Target, a WYL domain-containing protein from Hyphomicrobiales: MPSATYELFLAAMRGRRQIVCLYQGHRRELCPILLGRTGLEEKCLAYQFGGDTSAGRLPAAGEWKCLKLRDVRDAVLRDGPWRSGAAHSTAQTCMKMVEYDVNPASPYHPVFRL

Starting design, a 72-residue minibinder: NNMTDDEHDAFNQAFVALSHRLLAQNDFKALRKAGRDALAKVSEPKKHARVKFVVRQFEELATKKEARLAAQ

Here is the predicted structure of the unmutated complex.
Amino acid sequence: MPSATYELFLAAMRGRRQIVCLYQGHRRELCPILLGRTGLEEKCLAYQFGGDTSAGRLPAAGEWKCLKLRDVRDAVLRDGPWRSGAAHSTAQTCMKMVEYDVNPASPYHPVFRL
Amino acid sequence: NNMTDDEHDAFNQAFVALSHRLLAQNDFKALRKAGRDALAKVSEPKKHARVKFVVRQFEELATKKEARLAAQ
Repeated sequence: MPSATYELFLAAMRGRRQIVCLYQGHRRELCPILLGRTGLEEKCLAYQFGGDTSAGRLPAAGEWKCLKLRDVRDAVLRDGPWRSGAAHSTAQTCMKMVEYDVNPASPYHPVFRL
Repeated sequence: NNMTDDEHDAFNQAFVALSHRLLAQNDFKALRKAGRDALAKVSEPKKHARVKFVVRQFEELATKKEARLAAQ
């Protein structure tokens, strides 16, 4: 059974809504892009457009982040512009099983349709 | 109060879940009350600030949703 965090991130993807959360001690503003798992570990490839990272300040253009959903705290859905970053991506290594993708023409063959 | 970090995470998770339910029900009065109640239960400064941030997010969501419903 998916975690509450997994379901919240899925709701964000379905509604094109942002997530604001605490992740590994840092405030993050995110748009979830891919949702799935590696074994039992629930994972999200998200575009971070605001907040901080463990390595310091976020670049102005944002960054794609691979999140372990078990490390997400205080996640809240928020309305705002949908931000997916640059469309230049050839492969992802965040998760072995892609279950959902915001891209309806996903090259990753997600298990489920959004 | 003297919550451990794990207890505070569970408290915030429950508070977030309740707040999303109240927002979905358009019960903005209960949502704002839930925020006040959560703030009153946590006095340690770092943990209180964490609750306050979540409360602010839900207050903003409630205000936006109220405006959308009023425009229908």

Binder helices 1 and 3 face a site built around target strand residues V20, C21, L22, R27, V76, L77 and R78 and loop residues R73, D74 and A75. All structures and binding changes here are computed predictions, not measurements. Each trial edits the binder, starting from the best design so far, called the reference.

## Trial 1: N2K

N2, in a loop, has no lasting target contact. Does the N2K variant gain or lose affinity compared with the reference?

Prediction: It loses much of its modelled affinity, and no reliable binding arrangement emerges. The contacts do not explain why.

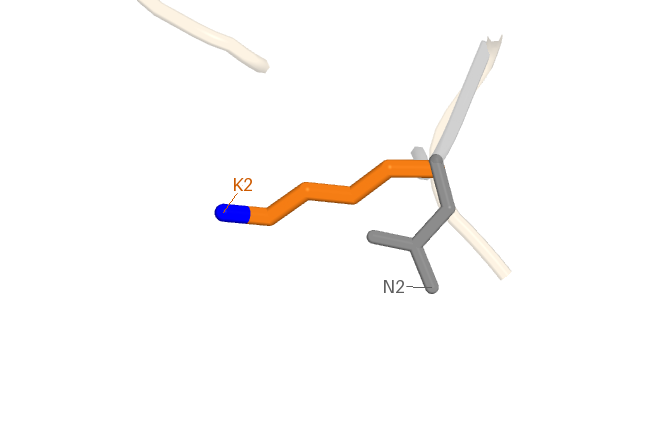
N2K on the reference pose, with the old side chain gray and the new orange; target residues, blue in close-ups, are too distant to appear. Only one of the repeated predictions is pictured each time, with dashes for its possible hydrogen bonds; some don't hold up in repeat predictions, and the text doesn't count them.

## Trial 2: Q13R and F53M

Q13 in helix 1 grazes target A4, and F53 in helix 3 rests against target V20 and R27. Is binding gained or reduced with Q13R and F53M?

Prediction: Greatly reduced, with no dependable placement. Methionine may be a poor substitute for the flat ring, but either edit could be responsible.

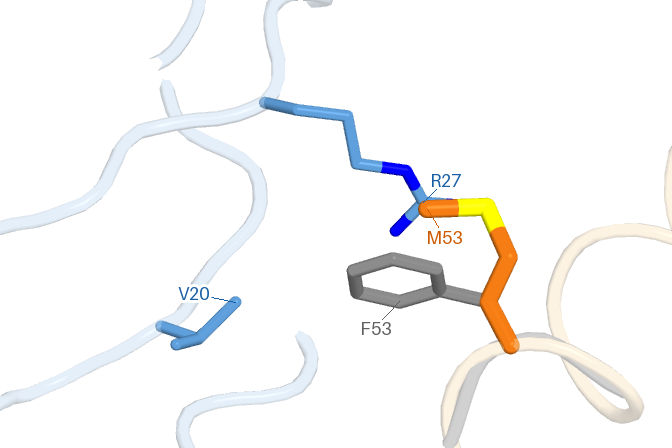
F53M on the reference pose, with target V20 and R27.

## Trial 3: F53Y and R68Y

In helix 3, F53 meets target V20 and R27, while R68 forms a salt bridge with target D79. Are F53Y and R68Y together neutral for binding?

Prediction: No, they are strongly detrimental, leaving the complex uncertain. Burying a hydroxyl or losing the charge pair could each be costly.

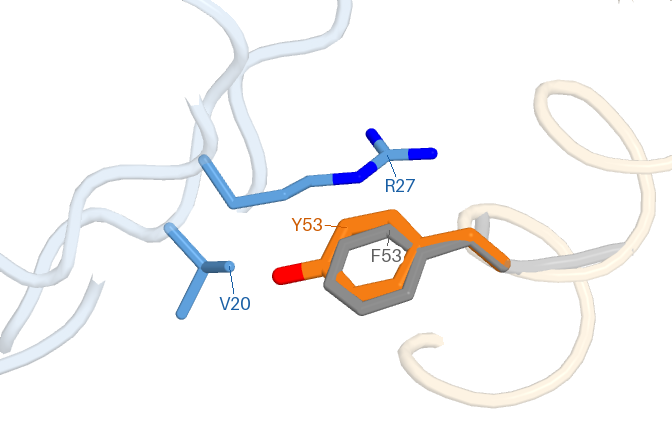
F53Y on the reference pose, beside target V20 and R27.

## Trial 4: R50K

R50 in helix 3 lies against target L22 and forms a salt bridge with target D74. Is R50K likely to strengthen binding?

Prediction: No, it probably weakens it severely, and the binder finds no convincing position. Lysine keeps the charge, so arginine's reach and broad hydrogen-bonding group seem to matter.

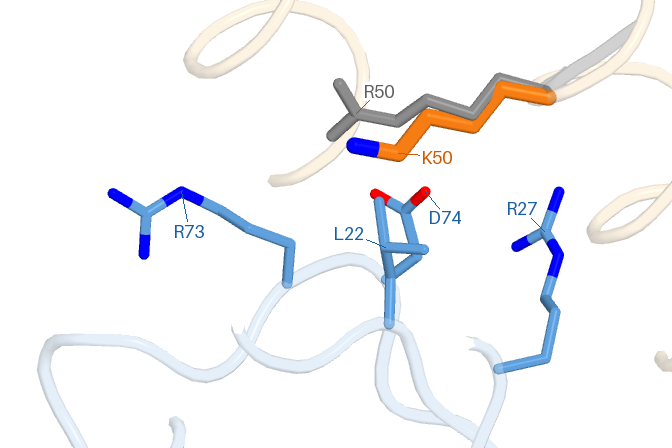
R50K on the reference pose, with target L22, R27, R73 and D74.

## Trial 5: F53K and R68P

F53 touches target V20 and R27, and R68 pairs with target D79. With F53K and R68P, does the variant bind less well than the reference?

Prediction: Yes, far less well, without a credible complex. Lysine may repel target R27, while proline removes the salt bridge and may distort helix 3.

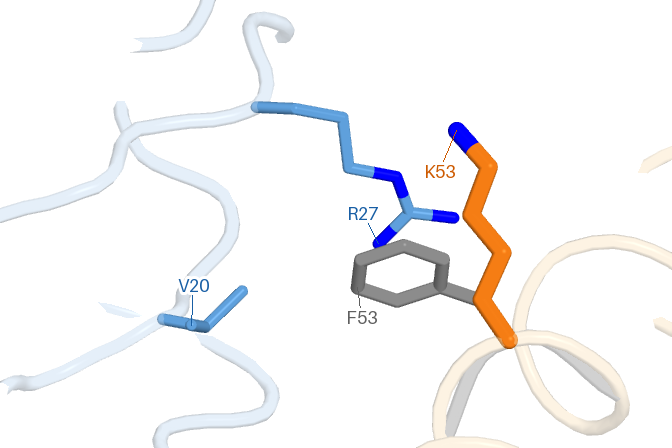
F53K on the reference pose, near target V20 and R27.

## Trial 6: A30G

A30 in helix 2 makes no consistent target contact. Does A30G gain or lose affinity?

Prediction: Neither; computed affinity is about the same. G30 also stays off the interface, suggesting that the methyl group contributes little. The starting design remains the reference.

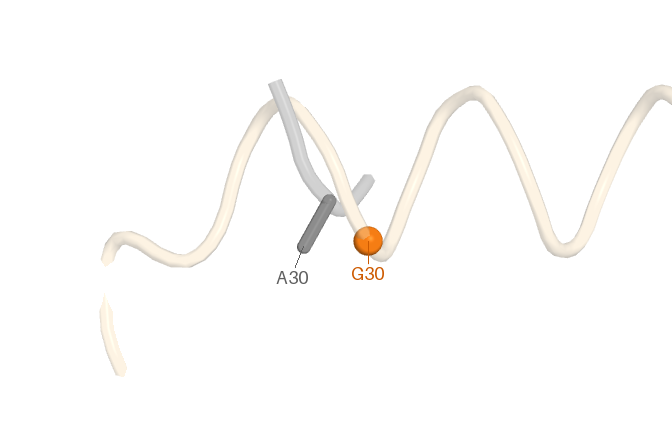
A30G, with no target residue near enough to draw.

## Trial 7: R50Q and L61N

R50 engages target L22 and D74, and L61, further along helix 3, leans on target R78. Is binding gained or reduced with R50Q and L61N?

Prediction: Sharply reduced, and the binder's position is unresolved. Glutamine cannot form the salt bridge and asparagine offers less nonpolar surface; either may hurt.

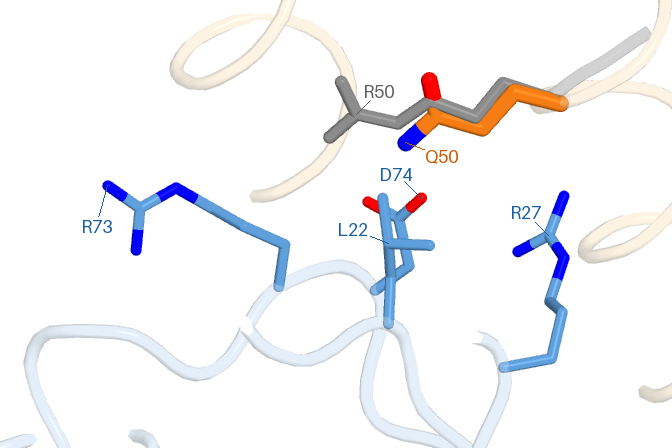
R50Q on the reference pose, with target L22, R27, R73 and D74.

## Trial 8: A17K and Q57V

A17 in helix 1 has no regular target partner, and Q57 in helix 3 touches target V76. Are A17K and Q57V together neutral for binding?

Prediction: No, they are highly beneficial, and both enter the reference. V57 contacts target V20 and V76, while K17 has no steady partner. Binder V16 now reaches target V76, binder F53 reaches target C21, and binder H20 hydrogen-bonds to the target's L77 backbone; binder R50 leaves target L22. A compact nonpolar side chain plausibly suits the two target valines, though neither edit is tested alone.

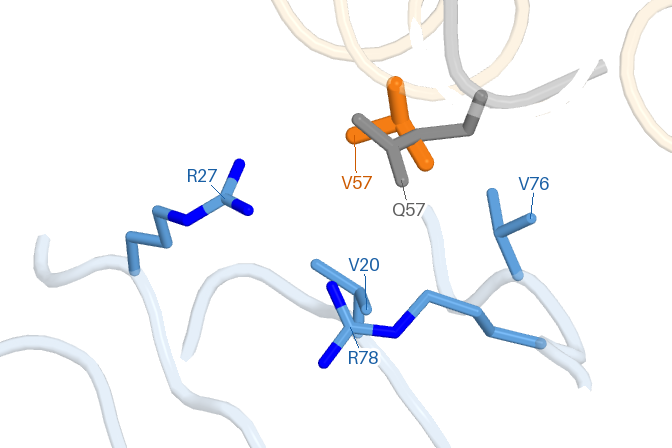
Q57V with target V20, R27, V76 and R78.

## Trial 9: H8L

H8 in helix 1 has no persistent target contact. Is H8L likely to strengthen binding?

Prediction: Yes, likely, and H8L is carried forward. L8 makes no steady contact either, and binder F53 loses target V20, so contacts do not explain the gain. Leucine may stabilize the helix.

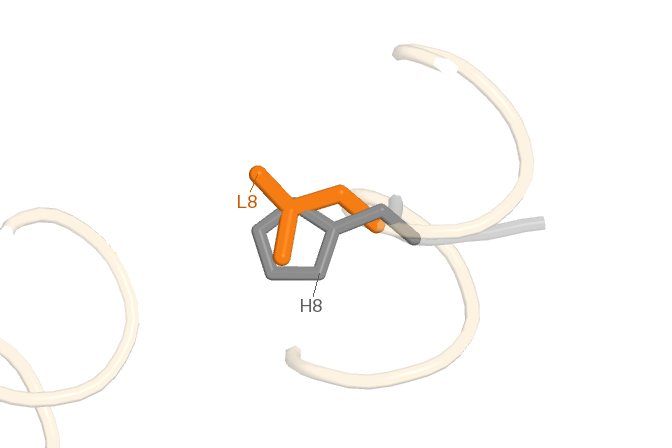
H8L, with no target residue in drawing range.

## Trial 10: V54Y and V57F

In helix 3, V54 sits against target D74, and V57 against target V20 and V76. With V54Y and V57F, does the variant bind less well?

Prediction: Yes, much less well, with no trustworthy fit. One or both rings may be too bulky for spaces that accommodate valine.

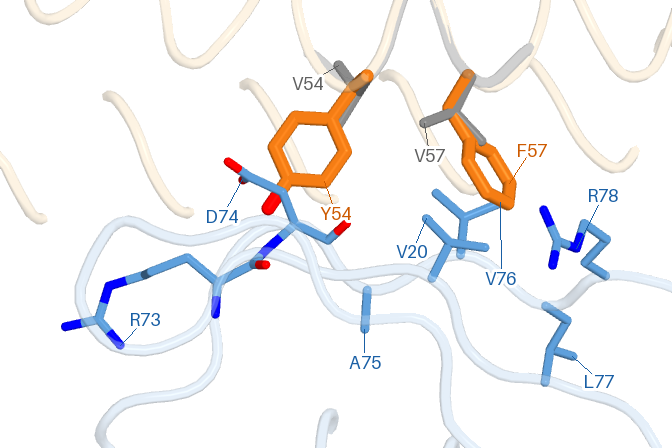
V54Y and V57F on the reference pose, with target residues including V20, D74 and V76.

## Trial 11: N2K and F15L

Neither loop residue N2 nor F15 in helix 1 steadily touches the target. Do N2K and F15L together gain or lose affinity?

Prediction: The variant gains modelled affinity and becomes the reference. Both new residues stay off the interface. Binder F53 regains target V20, while binder H20 loses target V76 and its hydrogen bond to target L77. These shifts offer no clear explanation. N2K alone is damaging in trial 1, so its effect may depend on the rest of the sequence.

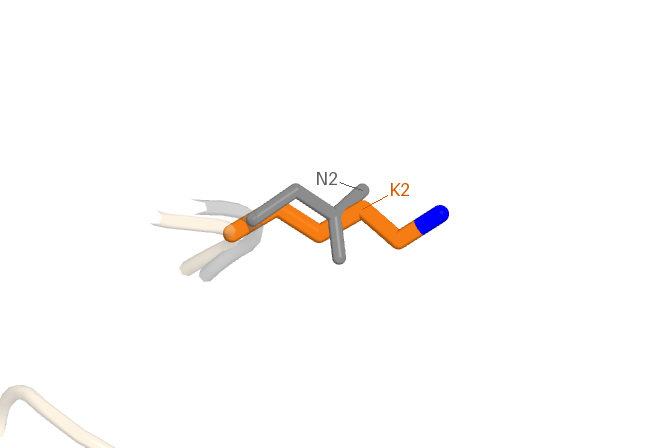
N2K, with no target residue close enough to show.

## Trial 12: F53L and F58N

F53 now spans target V20, C21, L22, R27 and D74, and F58, also in helix 3, meets target V76. Is binding gained or reduced with F53L and F58N?

Prediction: Greatly reduced. The binder shifts, L53 only brushes target V20 and R27, and N58 has no lasting contact. Binder N12 stops packing against target D74, binder E60 loses its salt bridge to target R27, and binder K64 leaves target R78. Lost aromatic packing probably unseats helix 3.

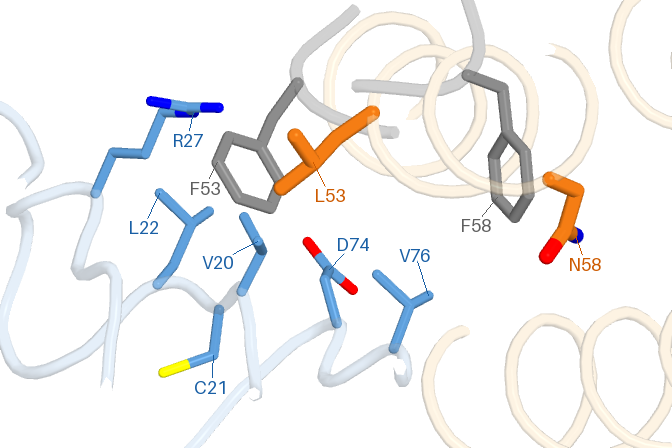
F53L and F58N with target V20, C21, L22, R27, D74 and V76.

## Trial 13: N12S

N12 in helix 1 packs against and hydrogen-bonds to target D74. Is N12S neutral for binding?

Prediction: No, it is detrimental. S12 scarcely reaches D74, probably being too short to keep the hydrogen bond. A new salt bridge between binder E60 and target R78 does not compensate.

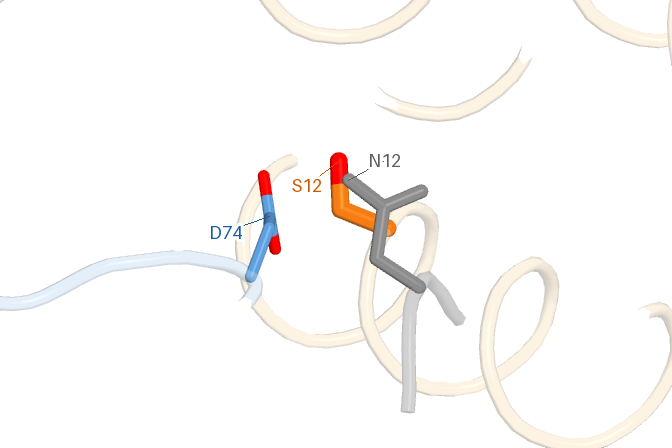
N12S beside target D74.

## Trial 14: N12L and R50L

N12 hydrogen-bonds to target D74, and R50 pairs with that aspartate while lying against the like-charged target R73. Are N12L and R50L likely to strengthen binding?

Prediction: No, they probably weaken it drastically, and no clear complex results. Leucines would presumably leave D74's charge without polar partners.

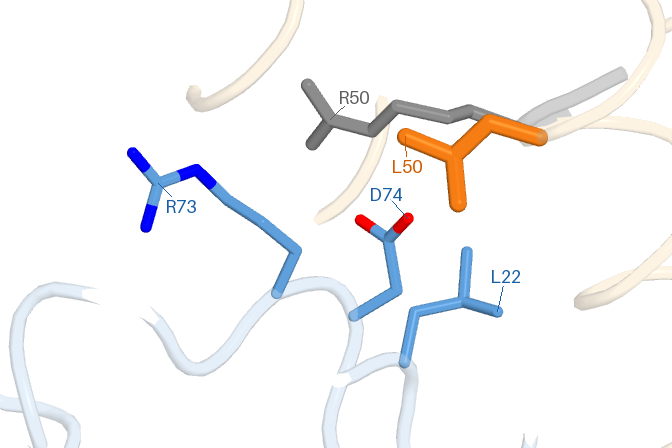
R50L on the reference pose, with target L22, R73 and D74.

## Trial 15: D9N and V54A

D9 in helix 1 forms a salt bridge with target R73, and V54 contacts target D74. With D9N and V54A, does the variant bind less well?

Prediction: Yes, far less well, and its placement is doubtful. The missing charge, a gap left by alanine, or both could account for this.

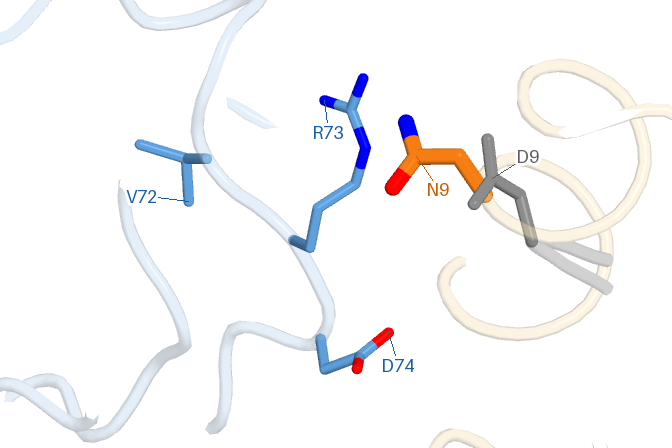
D9N on the reference pose, with target V72, R73 and D74.

## Trial 16: F53R and F58H

F53 covers the patch around target V20 and R27, and F58 touches target V76. Do F53R and F58H together gain or lose affinity?

Prediction: Computed affinity falls steeply, with no well-defined binding mode. Arginine may repel target R27, and histidine may be too polar for V76.

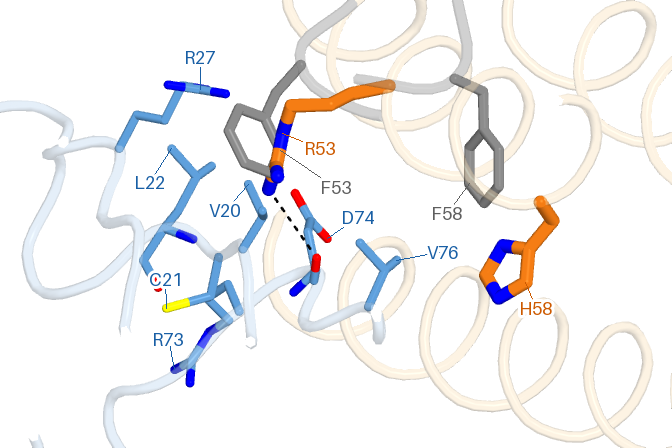
F53R and F58H on the reference pose, with target residues including V20, R27 and V76.

## What the predictions favor

The best design comes from trial 11 and carries N2K, H8L, F15L, A17K and Q57V. It is predicted to bind far better than the start, with a confidently modelled interface.

Final sequence: NKMTDDELDAFNQALVKLSHRLLAQNDFKALRKAGRDALAKVSEPKKHARVKFVVRVFEELATKKEARLAAQ

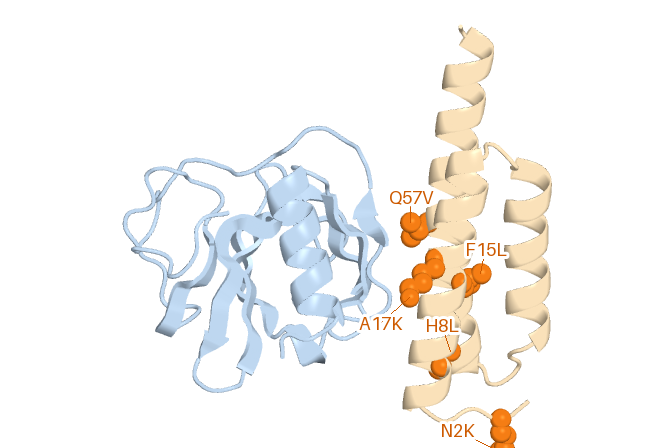
The final complex, with the target pale blue, the binder pale orange and side chains that differ from the start as orange spheres.

The predictions favor a nonpolar face against the target's strands: binder F53 over target V20, C21, L22 and R27, a compact V57 against target V20 and V76, and binder V16 and F58 beside V76. Around these, binder H20, E60 and L61 meet target L77, R27 and R78, respectively. Evidence for the preferences at 53, 54, 57 and 58 comes only from paired edits.

At the target's loop, they favor polar partners. Single edits support arginine at binder 50 and asparagine at 12, both engaging target D74. Binder V54 packs alongside, and an acidic D9 pairs with target R73.

They disfavor shortening or neutralizing those polar side chains, replacing F53, and putting large rings at 54 and 57 together. Positions outside the interface also affect predicted binding, in ways that contacts alone do not reveal.